Designing a minibinder against a Catenovulum NAD-dependent epimerase/dehydratase domain-containing protein

Target sequence: MYSEQPTEHQTIFNVYTAMSCINALEENGITPESGDILVTGASGCVGRHAVHLLAELGYTVVAATEQINDITCLLALGAKKIVDNRMLDEPKNLLVKSRWSGVVDTISSRIFVGVCADTQL

Starting binder sequence: QTAFDRLAEEAEGGLRESLAEFFAPKDRLVRLAARENRKEAKKKGAKRRPVVVTIRIEPVPDSDDPNVVLVTMTINGHTVTRPIRLAPN

Co-folded model of the target and the binder:
Amino acid sequence: MYSEQPTEHQTIFNVYTAMSCINALEENGITPESGDILVTGASGCVGRHAVHLLAELGYTVVAATEQINDITCLLALGAKKIVDNRMLDEPKNLLVKSRWSGVVDTISSRIFVGVCADTQL
Amino acid sequence: QTAFDRLAEEAEGGLRESLAEFFAPKDRLVRLAARENRKEAKKKGAKRRPVVVTIRIEPVPDSDDPNVVLVTMTINGHTVTRPIRLAPN
């Protein structure tokens, strides 16, 4: 296992990237009143920041993760609800996807997908 | 907008400049996508689709520089990819 503590530059990059995703939502007309925001890859470094920043901005955030051990952390960051990433592909959940006002879909390689245990913001 | 202001205050030196250059073309693409979404809604009588932003971060192919990553952002089918340096020169 390759474990890296994020440097200041990596932390700034992760937060800036998450905020750029949120900025893209807002430039396309999304506001906290528009409805729920789904964040996929929520256990990754960018995803955790996206959950936190969206919650700080007043959005209702649903966090999707494959890692049950991250539920408490994601709730502490401000997620309203946690879903299993695998359930998003189920046919019944297609209607749930249509209920999102916005989606931040994070996909990172293993080099950058931090096991960034220090995302206690 | 407020969260960007906080991020800008925390960024230092060359990293802030690199991030600003990365996102300048994205701002225009986001605005163009927003205009096209409004035109499509007007034409079709208003089924509202979610706005989907996808971000992909991966190493630069065929590079052994660990300080540069490829960042790809896709917004409703419009895609921008740029290398970003994670550490100062």

All structures and effects on binding described here are computed predictions, not laboratory measurements.

If the starting binder took the swaps L19G, A34P and R56M, would it lose grip on the target?

Prediction: Yes, its grip would loosen, so the start remains the running best. Originally, Leu19 and Ala34 in the binder's second helix rest against target Tyr16 and Asn28, while Arg56 in its first strand meets target Ile107. The variant cannot be placed reliably. Glycine and proline both tend to destabilize helices, a plausible cause, though no swap is tested alone.

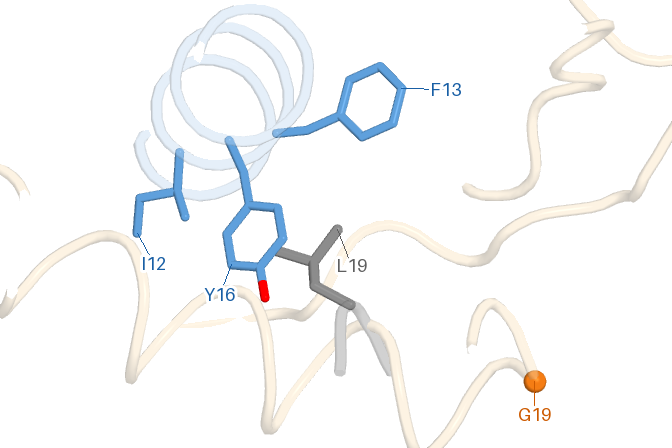
L19G overlaid on the earlier pose, with the old side chain gray, the new residue orange, and target Ile12, Phe13 and Tyr16 blue. Here and below, any dashes link polar atoms that lie close in one sampled model; a bond that most other predictions lack is treated as absent in the text.

Does R31N leave binding intact?

Prediction: Yes, essentially untouched, and the swap is not kept. At this second-helix position, arginine and asparagine alike only graze target Glu27, so little seems to depend on the positive charge. Contacts gained and lost elsewhere bring no net benefit.

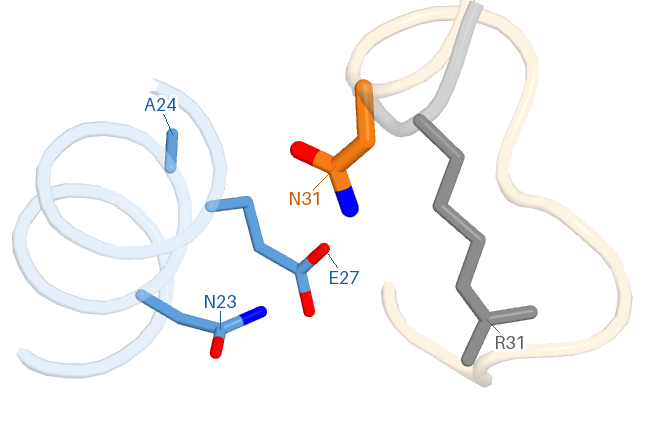
R31N with target Asn23, Ala24 and Glu27.

If F4E and N76V were made, would you call the result a stronger or weaker binder?

Prediction: Much weaker, and both swaps are dropped. Phe4 in the binder's first helix lies against target Tyr16 and Met19, whereas the binder's loop residue Asn76 hardly reaches target Asn28. No dependable pose emerges for the variant. Putting a charge in place of a ring on a hydrophobic patch is the likelier cause.

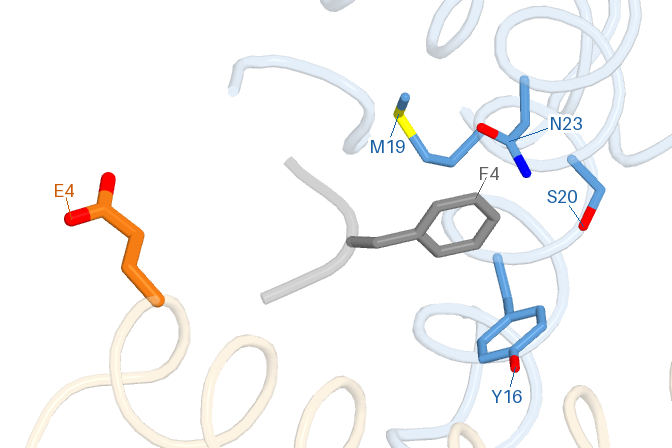
F4E overlaid on the earlier pose, with target Tyr16, Met19, Ser20 and Asn23.

Would a design with F4V, A20I and V53F lose grip on the target?

Prediction: Yes, its grip would loosen greatly, and the start stays the running best. Val53 in the binder's first strand fits against target Cys21, Ala24 and Leu25, while its backbone hydrogen-bonds to target Val103 and Asp105. Phenylalanine may be too bulky to let those strands pair. However, the design also shrinks binder Phe4 and enlarges binder Ala20, which has no lasting target contact, and its pose is too uncertain to assign blame.

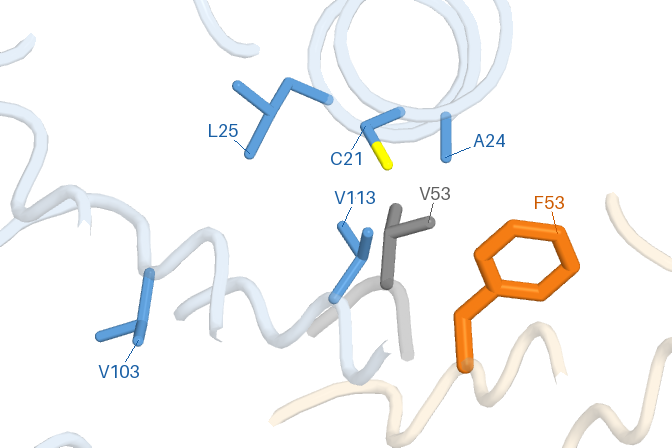
V53F with target Cys21, Ala24, Leu25, Val103 and Val113.

Do L7D and K26E leave binding intact?

Prediction: Yes, and they improve it, making this design the running best. Leu7 in the binder's first helix touches target Val15 and Tyr16, and Lys26 in its second brushes target Ser20. Neither acidic replacement keeps a steady contact. Binder Ala87 gains target His9, while binder Phe4 loses target Tyr16. These contacts do not readily explain the improvement.

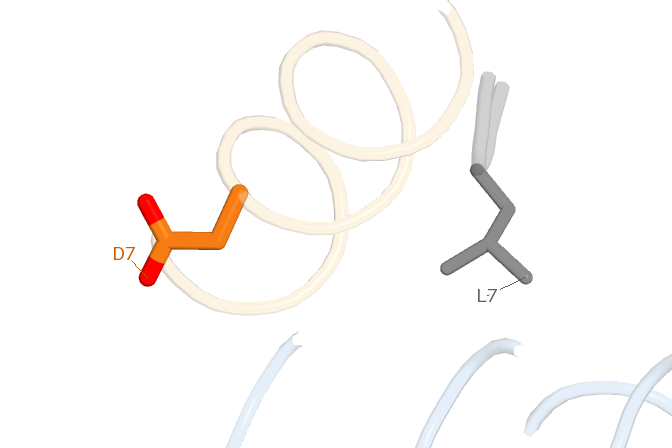
L7D, with the old binder overlaid on the new pose and no target residue near enough to draw.

With A8M, N37Q and V51E, would you call the binder stronger or weaker?

Prediction: Much weaker, and none is kept. Val51 in the binder's first strand nestles against target Leu25, Asn28 and Ile30, with backbone hydrogen bonds to target Ser101 and Val103. Binder Ala8 and Asn37, both in helices, make little or no contact. The variant has no trustworthy pose, but burying glutamate's charge among largely hydrophobic neighbours would probably be costly.

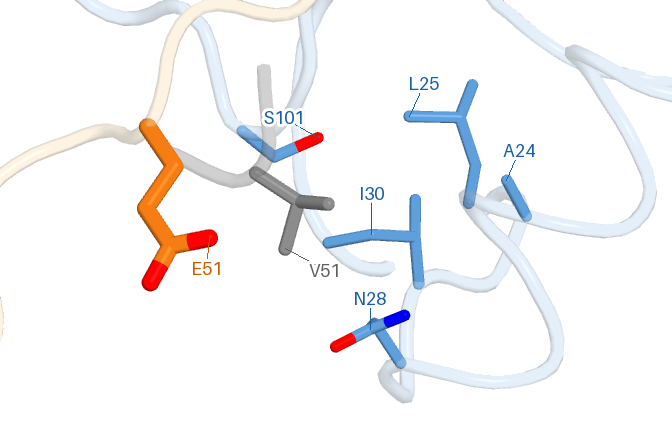
V51E overlaid on the earlier pose, with target Ala24, Leu25, Asn28, Ile30 and Ser101.

If the V69L variant were made, would it lose grip on the target?

Prediction: No, its grip stays about the same, and the running best is unchanged. Val69 in the binder's second strand touches target Phe13, and the longer leucine reaches target Phe112 as well. Either hydrophobic side chain seems to suit this aromatic patch.

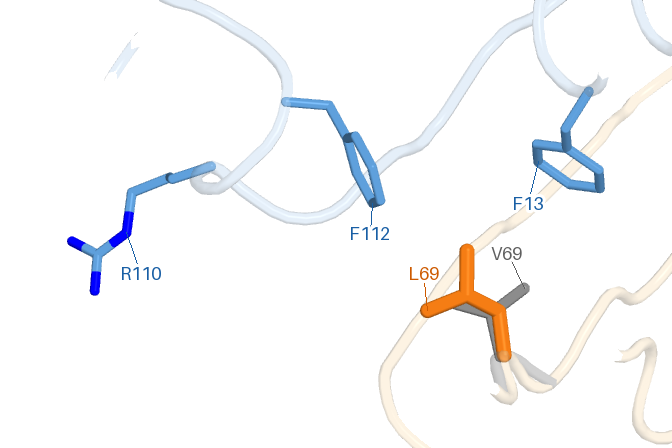
V69L with target Phe13, Arg110 and Phe112.

Do A34E and P50S leave binding intact?

Prediction: No, they impair it severely and are discarded. Binder Glu34 keeps alanine's backbone hydrogen bond to target Asn28 but loses the packing there, and brings a negative charge close to target Glu27. In the binder's loop, Ser50 only skims the area around target Trp100, as proline does. Charge repulsion and a more flexible loop could both contribute.

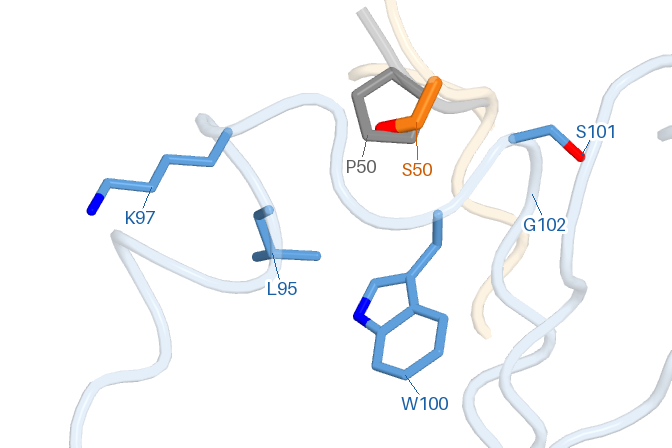
P50S with target Leu95, Lys97, Trp100, Ser101 and Gly102.

If A8M alone were made, would the result be a stronger or weaker binder?

Prediction: Neither; it is comparable to before and is not kept. Ala8 in the binder's first helix has no steady partner, while methionine reaches target Val15 and Leu53. Added contact evidently need not help. The result also points to V51E or N37Q as the trouble in the earlier design containing A8M.

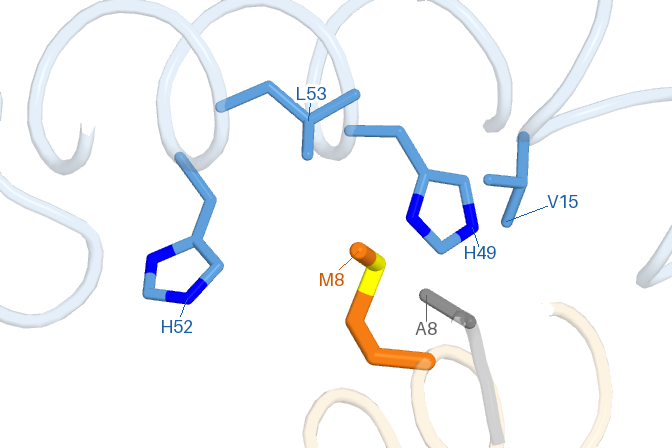
A8M with target Val15, His49, His52 and Leu53.

Would the R49L variant lose grip on the target?

Prediction: No, its grip would tighten, and it becomes the running best. Arg49, in the loop before the binder's first strand, makes no lasting contact, whereas leucine lightly touches target Ile30. A nonpolar side chain may suit that neighbour better. Still, the touch is faint and binder Ala34 loses its backbone hydrogen bond to target Asn28, so the contacts explain little.

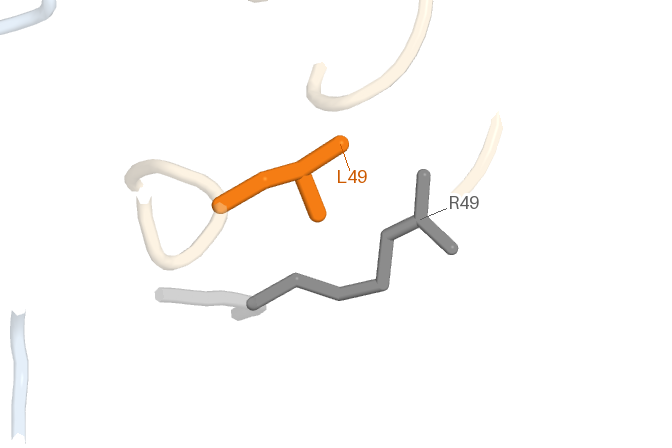
R49L, with no target residue near enough to draw.

Do A3R, K43R and V69L leave binding intact?

Prediction: Yes, and they improve it, so all three join the running best. Near the binder's amino terminus, Ala3 has no steady partner, but Arg3 forms a salt bridge with target Glu26 and leans on target Leu57. Binder position 43, in the second helix, stays out of contact, and position 69 meets target Phe13 and Phe112 before and after. Arginine's charged tip and long stem make A3R the likeliest contributor, although it is not tested alone.

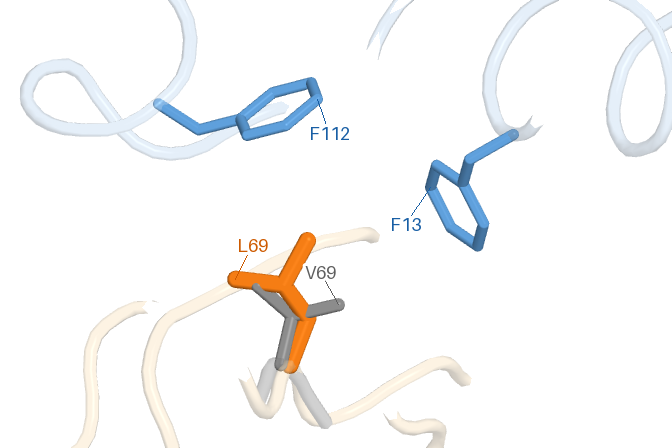
V69L with target Phe13 and Phe112.

If D7I, F22M and I84V were made, would you expect a stronger or weaker binder?

Prediction: Weaker, so the running best stands. Binder Ile7 gains a contact with target Val15 that aspartate lacks. In the binder's second helix, Met22 trades a faint touch on target Tyr16 for one on Phe13, and in its third strand the smaller Val84 still meets target Phe13. Thinner packing there might matter, but the contacts single out no cause.

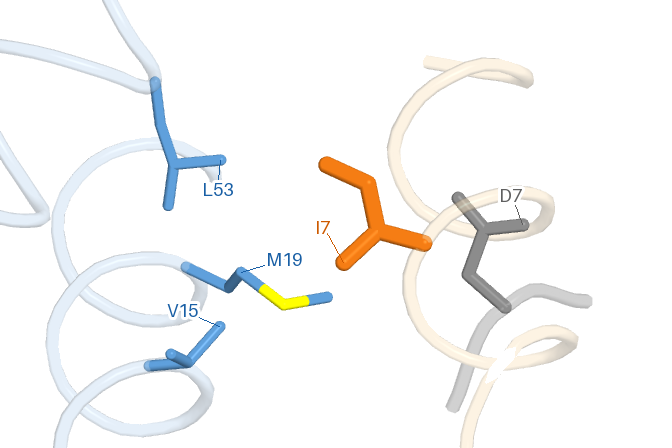
D7I with target Val15, Met19 and Leu53.

Would a design carrying E10Q and P50L lose grip on the target?

Prediction: Yes, its grip would loosen, and neither swap is kept. Position 10 in the binder's first helix has no steady contact either way. Binder Leu50 presses on target Trp100, Ser101 and Gly102, in an area proline only skims. Further along, binder Ile57 loses its backbone hydrogen bonds to target Ile107 and Ser109, and binder Phe23 leaves target Thr17. Bulk at one end of the strand may disturb pairing at the other.

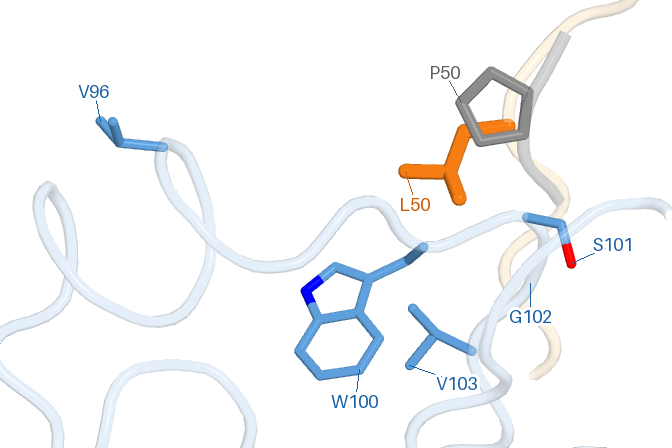
P50L with target Val96, Trp100, Ser101, Gly102 and Val103.

Does D27Q leave binding intact?

Prediction: Yes, essentially untouched, and the running best stays as it is. Neither aspartate nor glutamine at this second-helix position holds a target contact, which probably explains why removing the charge matters so little.

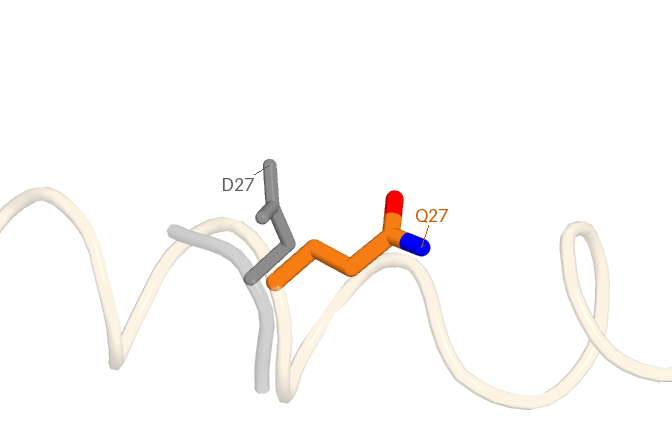
D27Q, with no target residue close enough to show.

Would F22M, P50L and M73L together make a stronger or weaker binder?

Prediction: Much weaker, and all are dropped. Met73 in the binder's second strand reaches target Ser20 and Cys21, contacts that the branched leucine loses. Binder Met22 has no steady partner, and Leu50 again presses on the target around Trp100. The pose shifts, costing binder Ile55 its backbone hydrogen bond to target Ile107. Both P50L designs thus lose some strand pairing, and losing methionine's reach may add to the harm here.

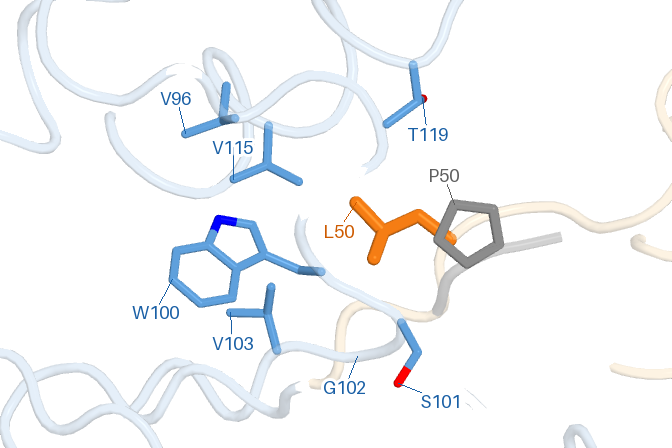
P50L with target Val96, Trp100, Ser101, Gly102, Val103, Val115 and Thr119.

If the A34R variant were made, would it lose grip on the target?

Prediction: Yes, its grip would loosen, so alanine stays. Binder Arg34 keeps the contact with target Asn28 and adds a salt bridge to target Glu27. Elsewhere, binder Arg16 gains target Tyr16 and binder Phe23 loses target Thr17. An attractive charge pair is evidently not enough. Proline, glutamate and arginine here all appear in poorer designs, suggesting that a small, helix-friendly residue fits best, though only arginine is tested alone.

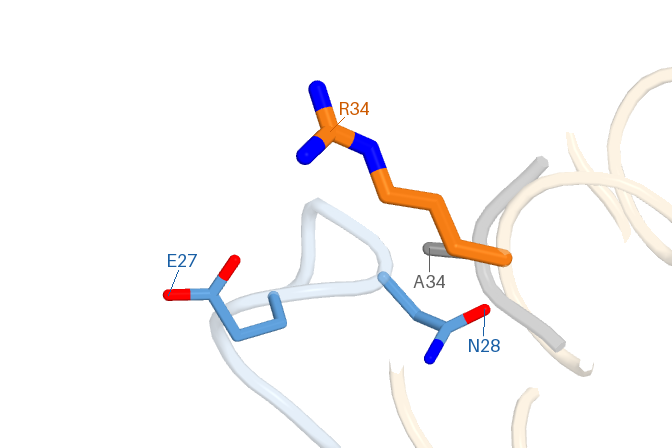
A34R with target Glu27 and Asn28.

Do A33D, R56F and L86K leave binding intact?

Prediction: No, they impair it severely, and none is carried forward. Asp33 in the binder's second helix loses alanine's light touch on target Asn28. Binder Phe56 meets target Ser108 and Phe112 instead of Ile107, and the binder's loop residue Lys86 replaces leucine against target Phe13. The pose shifts, and binder Leu19 and Phe23 lose target Tyr16 and Thr17, respectively. Altered strand packing or a charge beside the aromatic patch could be responsible.

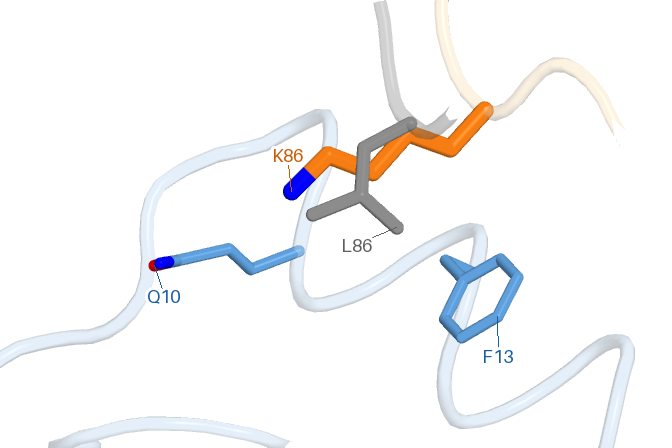
L86K with target Gln10 and Phe13.

If E17I and I57Y were made, would you call the result a stronger or weaker binder?

Prediction: Much weaker, and both are rejected. Ile57 in the binder's first strand sits against target Phe13 and Phe112 and pairs its backbone with target Ile107 and Ser109. The variant docks differently, with Tyr57 against target Arg99 and Trp100, and binder loop position 17 brushing target Leu95 instead of Tyr16. Tyrosine may be too large or polar for the original site, though E17I cannot be excluded.

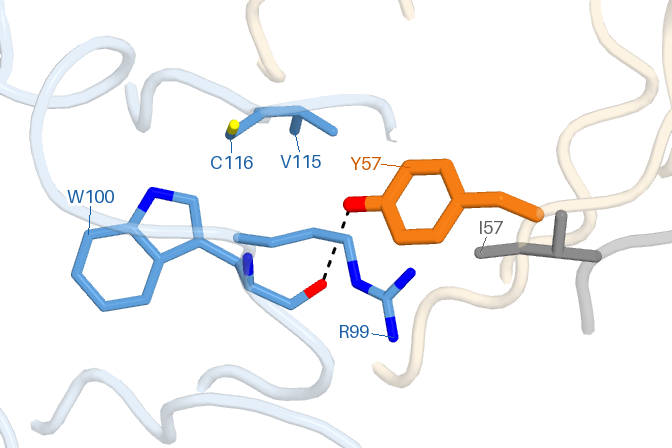
I57Y, with the old binder overlaid on the new pose beside target Arg99, Trp100, Val115 and Cys116.

The best design overall carries A3R, L7D, K26E, K43R, R49L and V69L, and is predicted to bind far better than the start.

Final binder sequence: QTRFDRDAEEAEGGLRESLAEFFAPEDRLVRLAARENRKEAKRKGAKRLPVVVTIRIEPVPDSDDPNVLLVTMTINGHTVTRPIRLAPN

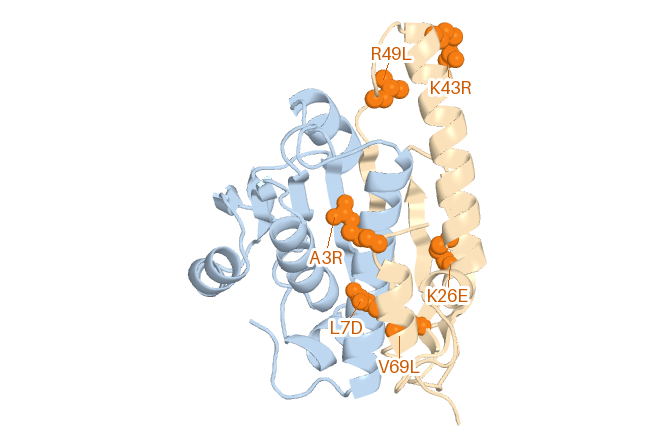
The whole final complex, with the target pale blue, the binder pale orange, and side chains that differ from the start as orange spheres.

The predictions favor a binder whose first strand pairs with the target backbone from Ser101 to Ser109. Binder Val51, Val53, Ile55 and Ile57 make those hydrogen bonds while setting compact, branched hydrophobic side chains against the neighbouring target helix. Designs that put a charge or an aromatic ring in this row fare far worse, although each also carries other swaps.

Around that strand, the predictions favor hydrophobic cover. Target Phe13 is met by valine or leucine at binder position 69, along with Val71, Ile84 and Leu86. Binder Met73 reaches target Ser20 and Cys21, binder Leu19 and Phe23 cover target Tyr16, and binder Phe4 lies on target Met19. At the edges, the favored binder has leucine at 49, arginine at 3 beside target Glu26, and the acidic pair Asp7 and Glu26, whose benefit remains unexplained.

The predictions also favor keeping alanine at binder position 34 and proline at 50, and avoiding helix breakers in the second helix and charges on the hydrophobic patches. A new contact, even a salt bridge, is no guarantee of better predicted binding, especially when existing strand pairing or helix packing is lost along the way.